Fitting a nanobody to a MoaD/ThiS family protein

The surface covered by this nanobody lay on a small protein of the MoaD/ThiS family. It ran from a beta strand, across a helix bearing both polar and hydrophobic side chains, to a short helical stretch and the loop beyond.

Target sequence: MRIRLLGSLKVYSGKEELVIKIDGKVKLRDLLVSLVKLEPSLSRAIEADGRVKPGYLVFINDADYMVYQGLDTEVSDEDIITLMPISHGGSPRHM

Starting nanobody sequence: QVQLVESGGGLVQAGGSLRLSCAASGSIYGNNLIGWYRQAPGKERELVAAINGVGIYYYADSVKGRFTISRDNAKNTVYLQMNSLKPEDTAVYYCNFFPLYYSGGDFRTYDYWGKGTPVTVSS

Predicted starting complex, target first:
């Protein structure tokens, strides 16, 4: 699974992406909790319990996670997760 | 409190294999990450591999396809199988356990490290 880090999240982490392995399906909440442990700079966007902080977006493939089941959305190794700040002025979907 | 005991380090020729073990004195279940870090002389400590109880795995790019992290829940033990070893894998390898998150809790109080196990890969 690829996790893309855009905007300030790229700058703070020094990385354009994280790559992890998922066996079967996991809840997005559990993924986000694990990402903060793997890359502590993501605590700027993600709470310790996996909630997304105000001012940040989380996409599952081409859609905001709230289009699905929010943090209860099941994701698999083939999915692409994108984390970005809202600072891009309503253009979060041009990926 | 969780105590972490690493073992399995040593001297090996390039292309060889080692298996590191990290035995925990307490439970390592759930959404808790347990992982292996390494530190070579003059370098910063880097995350090599991590695993949790909900099916999430991480490998550093430098070790993908050569190293495998696994866990035995009955023994509270995590393993790092290191194959096709290279001289650049020479480092002290540390086990790390970062226990369960609490909303509003101070999880840094629970950041446990082993003492490290040295690995030397000769050319």
């Amino acid at each position: 699974m690829r996790i893309r880090l855009l905007g300030s999240l790229k700058v703070y982490s020094g990385k354009e992406e994280l790559v992890i392995k998922i066996d079967g399906k996991v809840k997005l909440r559990d993924l986000l909790v694990s990402l903060v442990k793997l890359e502590p700079s993501l605590s700027r966007a993600i709470e310790a319990d996996g909630r997304v902080k105000p001012g940040y977006l989380v996409f599952i493939n081409d859609a905001d996670y709230m289009v699905y089941q929010g943090l209860d959305t099941e994701v698999s190794d083939e999915d692409i997760i994108t984390l970005m700040p809202i600072s891009h002025g309503g253009s979060p979907r041009h990926m | 409190q969780v105590q972490l005991v690493e073992s399995g380090g040593g001297l090996v020729q390039a292309g060889g294999s080692l298996r590191l073990s990290c035995a925990a004195s307490g439970s390592i279940y759930g959404n808790n990450l347990i992982g292996w870090y390494r530190q070579a002389p003059g370098k910063e400590r880097e995350l090599v591999a991590a695993i949790n109880g909900v099916g999430i795995y991480y490998y550093a790019d430098s070790v993908k396809g050569r190293f495998t992290i696994s866990r035995d829940n009955a023994k509270n033990t995590v393993y790092l199988q290191m194959n096709s070893l290279k001289p650049e894998d020479t480092a002290v390898y540390y086990c790390n356990f970062f226990p369960l998150y609490y909303s509003g809790g101070d999880f840094r109080t629970y950041d446990y490290w082993g003492k490290g196990t040295p690995v030397t890969v000769s050319s």

All structures and binding outcomes described here were computed, and none was measured. Residues are numbered sequentially along each chain, without an antibody numbering scheme, and CDR1, CDR2 and CDR3 are the nanobody's binding loops. Each trial altered the baseline, meaning the best design so far. The first baseline was the starting nanobody, which could not be placed reliably on the target.

Trial 1 made the change L33->I in CDR1, and the modelled interaction got weaker. Isoleucine is as large as leucine but branches closer to the backbone. Neither version had a dependable position on the target, so contacts could not explain the difference. L33 stayed.

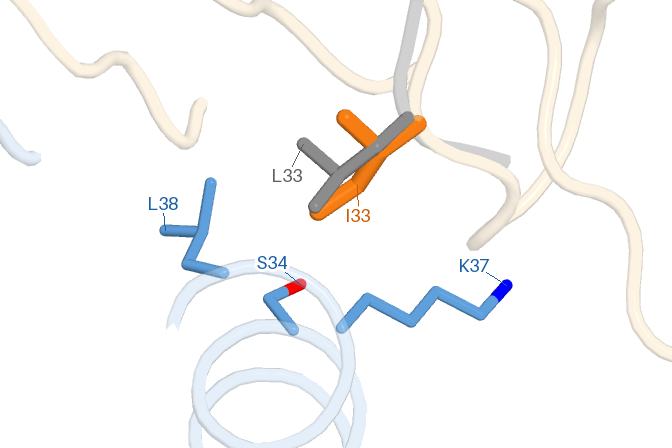
L33->I beside target S34, K37 and L38, with the old side chain in gray, the new one in orange and target residues in blue. Dashes in these pictures mark polar contacts in a single prediction; the discussion ignores those that don't recur across predictions.

In trial 2, G55->R in CDR2 and S103->Q in CDR3 together weakened the predicted interaction. Both put longer side chains in place of small residues, and arginine added a positive charge. With the complex still uncertain, neither could be singled out, and both were dropped.

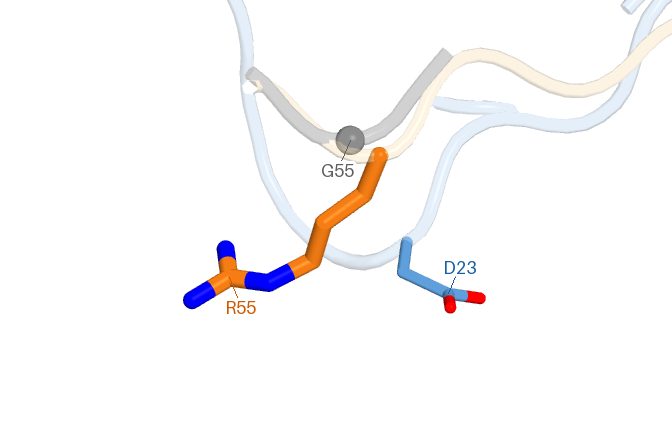
G55->R shown with target D23.

Trial 3 paired I56->V in CDR2 with F98->Y in CDR3, giving a weaker modelled interaction. One change shortened a hydrophobic side chain and the other added a hydroxyl to a ring. There were no trustworthy contacts to compare, and the starting design remained the baseline.

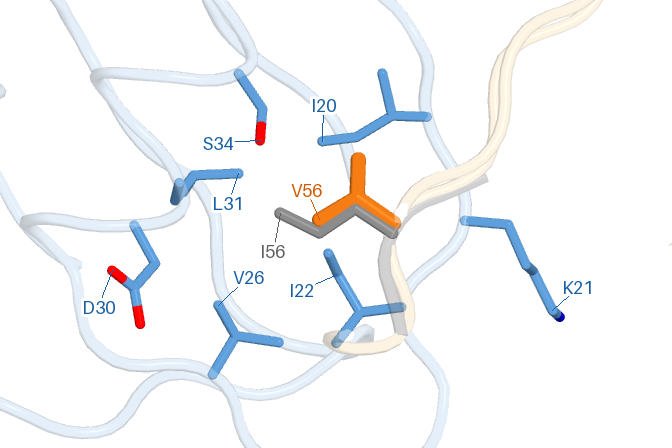
I56->V among target I20, K21, I22, V26, D30, L31 and S34.

With Y57->I in CDR2, trial 4 made the modelled interaction stronger. The nanobody now took up a defined position, in which I57 lay against target K21 and formed a backbone-to-backbone hydrogen bond with it. Isoleucine favors an extended backbone, so it may have helped CDR2 pair with the target's strand, while its hydrocarbon side chain suited the nonpolar stem of the lysine. I57 was carried forward.

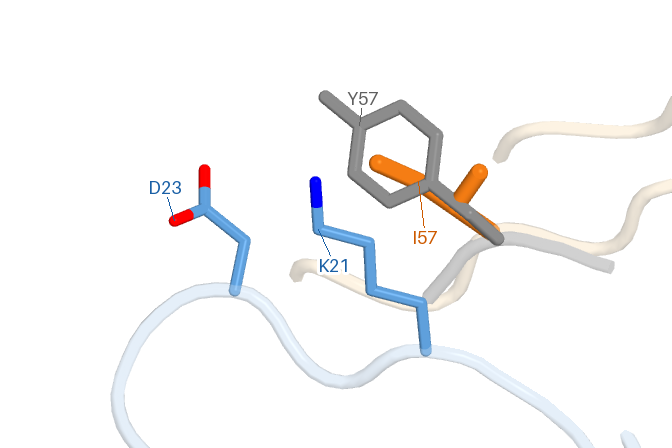
Y57->I next to target K21 and D23.

Trial 5 introduced N31->L in CDR1, and the predicted interaction became much weaker. N31 had only grazed target D30 and K37, yet the leucine variant could no longer be placed with confidence. Such light contacts did not account for so large a loss. The baseline kept N31.

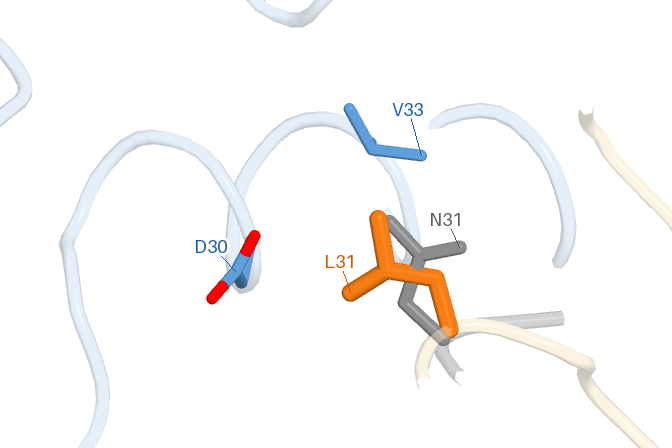
N31->L shown with target D30 and V33.

A50->R in CDR2, the change in trial 6, left the modelled interaction far weaker. Alanine had made no lasting contact with the target, and with arginine the complex became uncertain. A long, charged side chain may have found too little room beside the target's helix. The change was discarded.

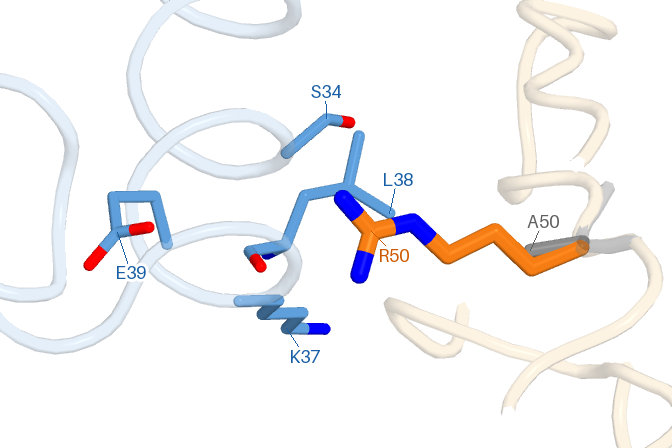
A50->R laid onto the earlier design's pose, with target S34, K37, L38 and E39.

Trial 7 repeated L33->I, now in the presence of I57, and the predicted interaction weakened sharply. Binder L33 had rested against S34, K37 and L38 on the target's helix, whereas the variant had no reliable placement. Because the two side chains are similarly hydrophobic, shape was the likelier cause. L33 was retained.

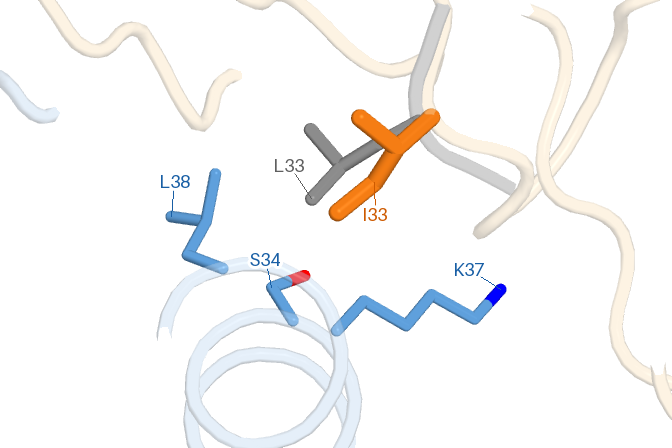
L33->I beside target S34, K37 and L38.

Trial 8 tested F98->Y alone, and the modelled interaction was weaker. The phenylalanine ring had lain against target K37 and L38, but tyrosine gave no well-defined complex. Its hydroxyl may have been hard to accommodate against a leucine and the stem of a lysine. F98 stayed.

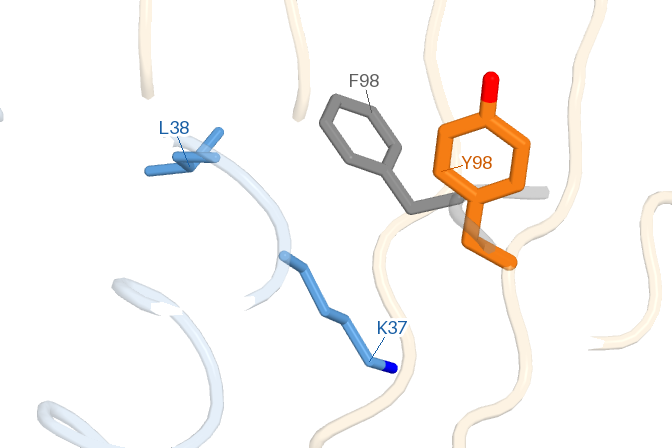
F98->Y with target K37 and L38.

In trial 9, L100->N in CDR3 strengthened the modelled interaction. Neither residue touched the target consistently, so direct contacts at this position did not explain the gain. Replacing a hydrophobic side chain with a polar one might have altered the loop's preferred shape. N100 joined I57 in the baseline.

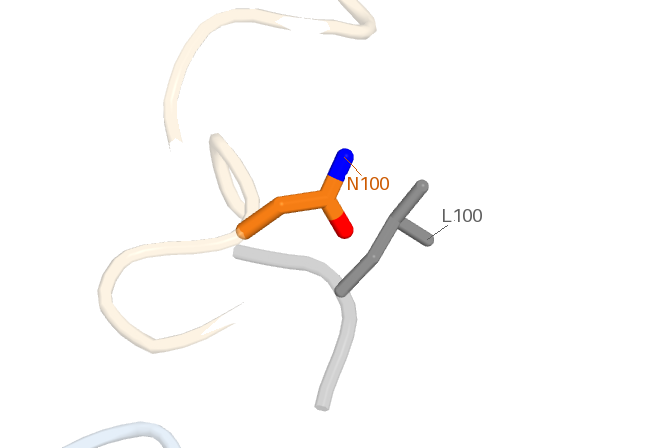
L100->N, with no target residue near enough to be drawn.

Trial 10 returned to N31->L, and the predicted interaction got stronger. In this baseline, N31 had touched target D30 and hydrogen-bonded to it. Leucine gave up the bond but lay against both D30 and V33, the latter a natural hydrophobic partner. Elsewhere, binder V54 lost contact with target D30, while binder Y101 met target P40, and binder Y102 reached target S43 and hydrogen-bonded to the backbone of target I46.

The leucine was kept. The same change had been very costly in trial 5, and the two backgrounds differed only by L100->N. The value of a CDR1 residue therefore depended on a residue in CDR3, perhaps through the way the whole nanobody sat on the target.

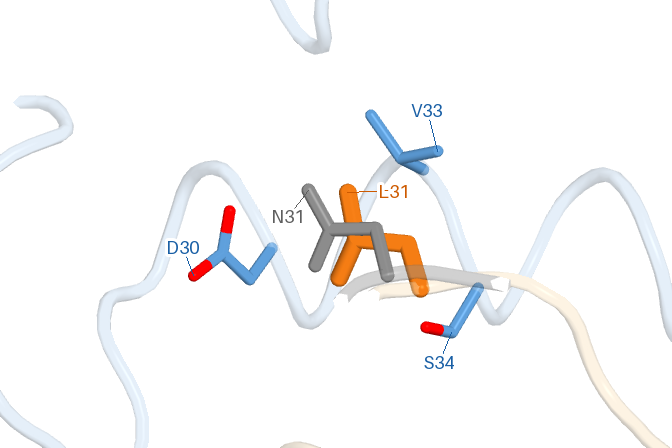
N31->L beside target D30, V33 and S34.

Trial 11 made G53->N in CDR2, and a much weaker modelled interaction resulted. Neither residue had a persistent target contact, but the interface shifted. Binder L33 gained contact with target S34 and binder Y58 with target I20, while binder Y102 lost target V36, S43 and its bond to the I46 backbone. Glycine may have permitted a CDR2 shape that let CDR3 seat at the same time. G53 remained.

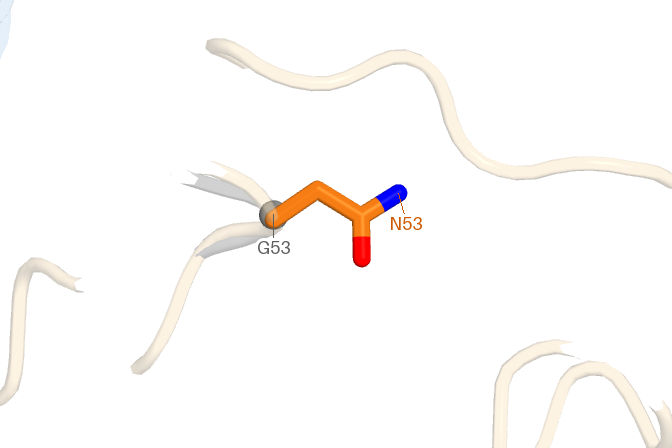
G53->N, with no target residue within drawing distance.

F98->W in trial 12 greatly weakened the predicted interaction. Phenylalanine had fitted against target K37 and L38, and with tryptophan the nanobody's position became uncertain. Taken with the tyrosine result, this suggested that being aromatic was not enough and that the site had little room for a larger side chain. The baseline was unchanged.

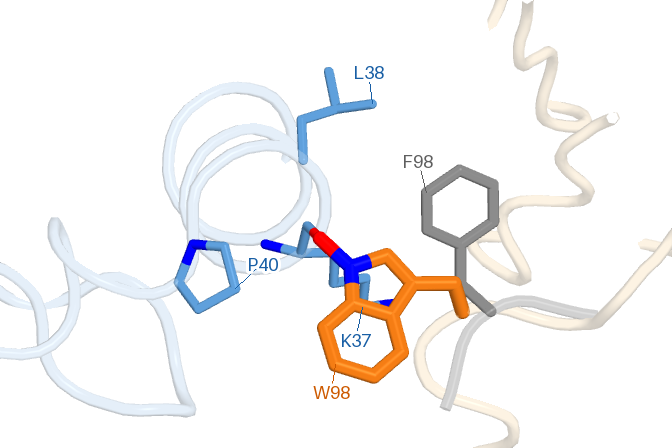
F98->W near target K37, L38 and P40.

Trial 13 combined L33->M in CDR1 with Y102->H in CDR3, and the modelled interaction stayed about the same. Methionine preserved the contacts with target K37 and L38, plausibly because its flexible, nonpolar chain could mimic leucine. Histidine kept target A48 but lost tyrosine's contacts with V36, S43 and E47 and the bond to I46. Binder I56 also drew away from target I20 and V26. The contacts did not explain why these losses cost so little, and the separate effects of the changes were unknown. Neither was adopted.

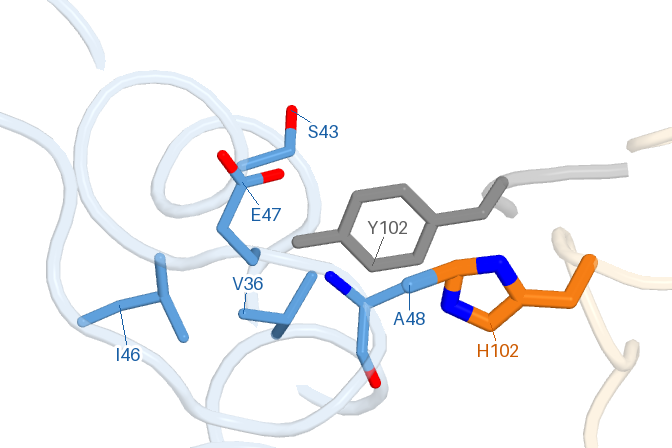
Y102->H among target V36, S43, I46, E47 and A48.

After Y102->W in trial 16's position was left as tyrosine, trial 14 joined G55->K with F98->W, and the predicted interaction was far weaker. In the baseline, the G55 backbone had hydrogen-bonded to that of target D23, and F98 had covered target K37 and L38. The variant could not be positioned reliably. Since F98->W had already been damaging alone, this result said little about the lysine. Both changes were dropped.

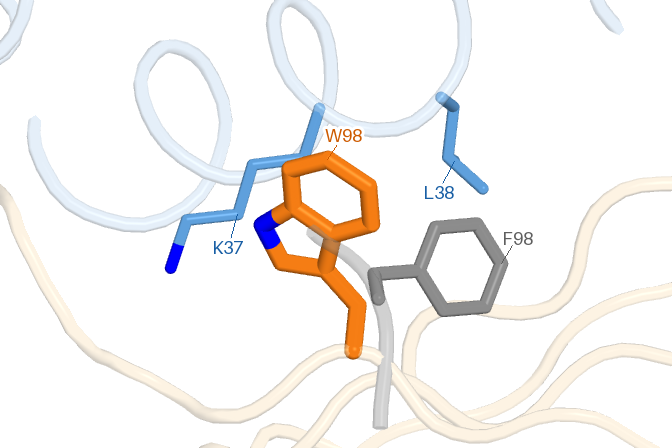
F98->W shown with target K37 and L38.

In trial 15, L33->N made the modelled interaction much weaker. Leucine's contacts with target K37 and L38 gave way to an uncertain complex. Asparagine branches at the same point as leucine, but its polar amide was probably a poor partner for this nonpolar patch. Alongside the isoleucine results, this implied that both shape and hydrophobicity mattered. L33 stayed.

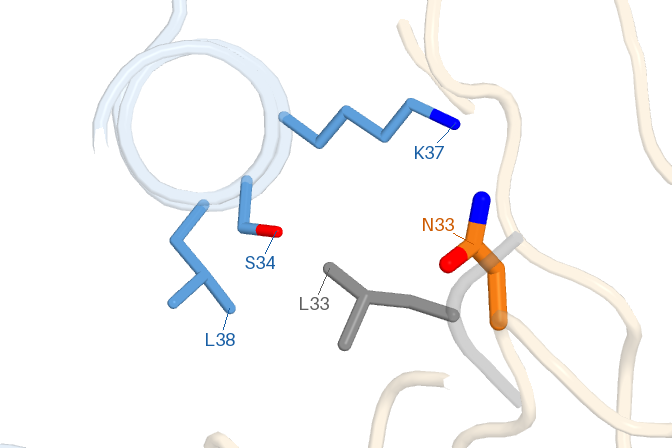
L33->N laid onto the earlier design's pose, with target S34, K37 and L38.

Trial 16 introduced Y102->W, which weakened the predicted interaction. Tyrosine had nestled among target V36, S43, E47 and A48 and bonded to the I46 backbone. Tryptophan only brushed A48, and neighboring binder Y101 lost target P40. The larger ring may have failed to fit and displaced this part of CDR3, a problem the smaller histidine would not have posed. Y102 was retained.

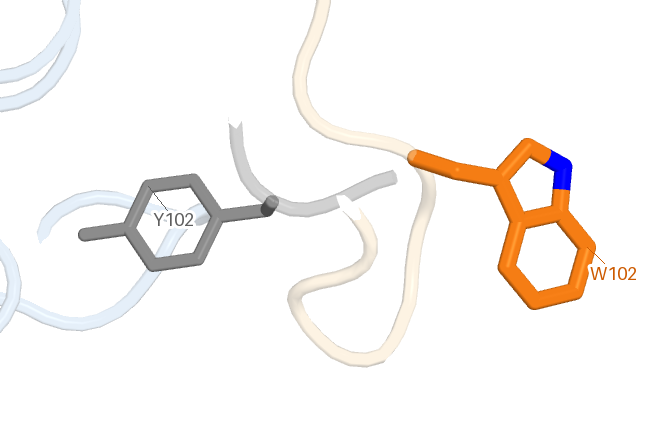
Y102->W, with the old binder laid onto the new pose and no target residue close enough to draw.

Trial 17 made G55->K on its own, and the modelled interaction weakened greatly. Glycine had formed the backbone hydrogen bond with target D23, whereas lysine left no dependable complex. Glycine can adopt backbone angles and make close approaches that are difficult for other residues, and either may have mattered beside the target's strand. The arginine result in trial 2 was consistent with this, though it involved another change. G55 stayed.

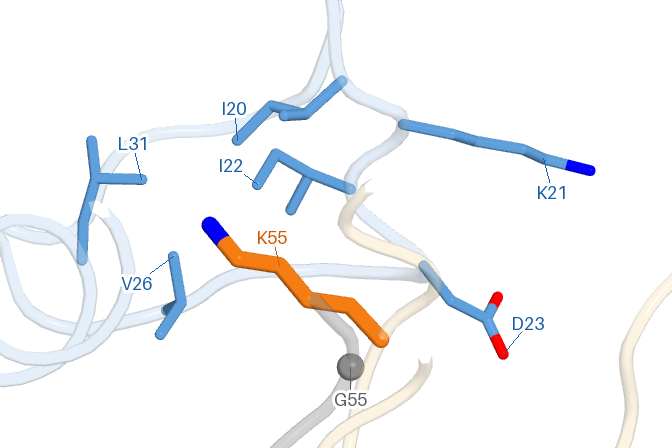
G55->K laid onto the earlier design's pose, with target I20, K21, I22, D23, V26 and L31.

With F98->R in trial 18, the predicted interaction became far weaker. The ring that had lain against target K37 and L38 was gone, and the nanobody's placement was uncertain. Arginine probably offered a poorer nonpolar surface, and its charge may have been repelled by K37. The baseline kept F98.

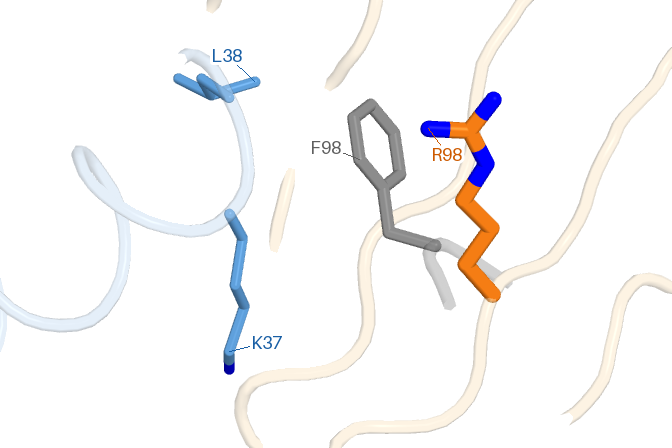
F98->R beside target K37 and L38.

Trial 19 paired Y29->L in CDR1 with F107->P in CDR3, and the modelled interaction got stronger. Neither position made a sustained target contact before or after, so the contacts offered no explanation. Proline might have restrained CDR3, or removing the aromatic rings might have let the loops settle differently, but neither change could be credited alone. Both were carried forward.

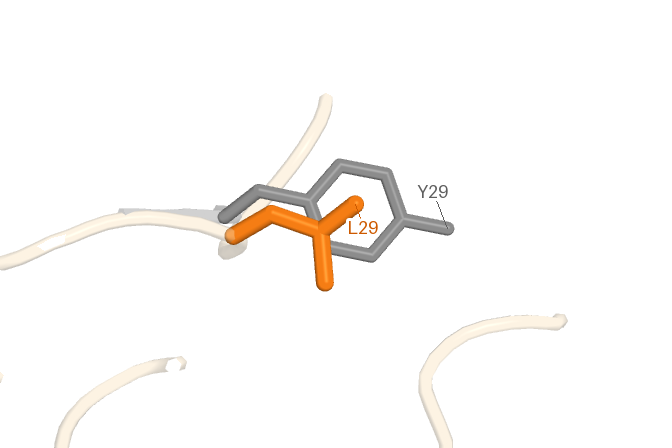
Y29->L, with no target residue near enough to appear.

The design from trial 19 was the best overall, carrying Y29->L, N31->L, Y57->I, L100->N and F107->P. Its modelled interaction was far stronger than that of the starting nanobody, although confidence in the predicted interface was only moderate.

Final nanobody sequence: QVQLVESGGGLVQAGGSLRLSCAASGSILGLNLIGWYRQAPGKERELVAAINGVGIIYYADSVKGRFTISRDNAKNTVYLQMNSLKPEDTAVYYCNFFPNYYSGGDPRTYDYWGKGTPVTVSS

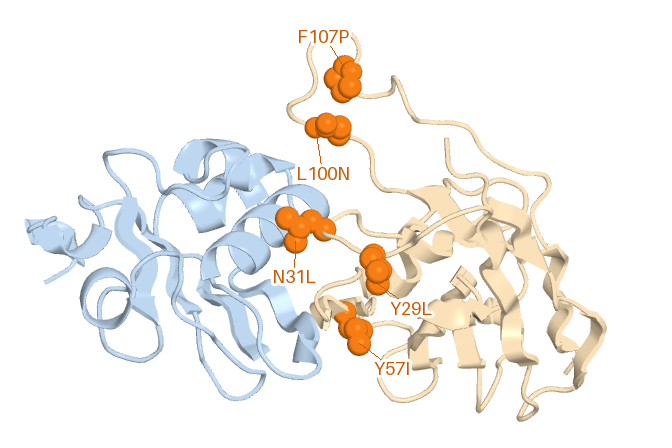
The whole final complex, with the target in pale blue, the binder in pale orange and side chains that differ from the start as orange spheres.

Along the target's strand, the predictions favored a CDR2 that paired backbone to backbone, with glycine at binder position 55 opposite target D23 and isoleucine at 57 opposite target K21. Nonpolar side chains accompanied this pairing: binder V54 met target V26, and binder I56 lay against target I20, V26, L31 and S34. The small binder residues A50 and G53 were preferred to the larger ones tried, despite making no regular contact.

On the helix, the predictions favored closely fitting hydrophobic side chains. Binder L33 and F98 covered target K37 and L38, with binder Y58 also touching L38, and leucine at binder position 31 suited target D30 and V33 once N100 was present. Binder N32 and N52 supplied hydrogen bonds to target K37 and S34, respectively. Farther along, binder Y101 met target P40 and binder Y102 bonded to the backbone of target I46, although histidine at 102 was tolerated together with methionine at 33.

In the binder, the predictions argued against isoleucine or asparagine at 33, larger or charged replacements for F98, long basic side chains at 50 and 55, asparagine at 53 and tryptophan at 102. They also favored N100 and the pairing of L29 with P107, which improved the modelled interaction without any lasting contact of their own.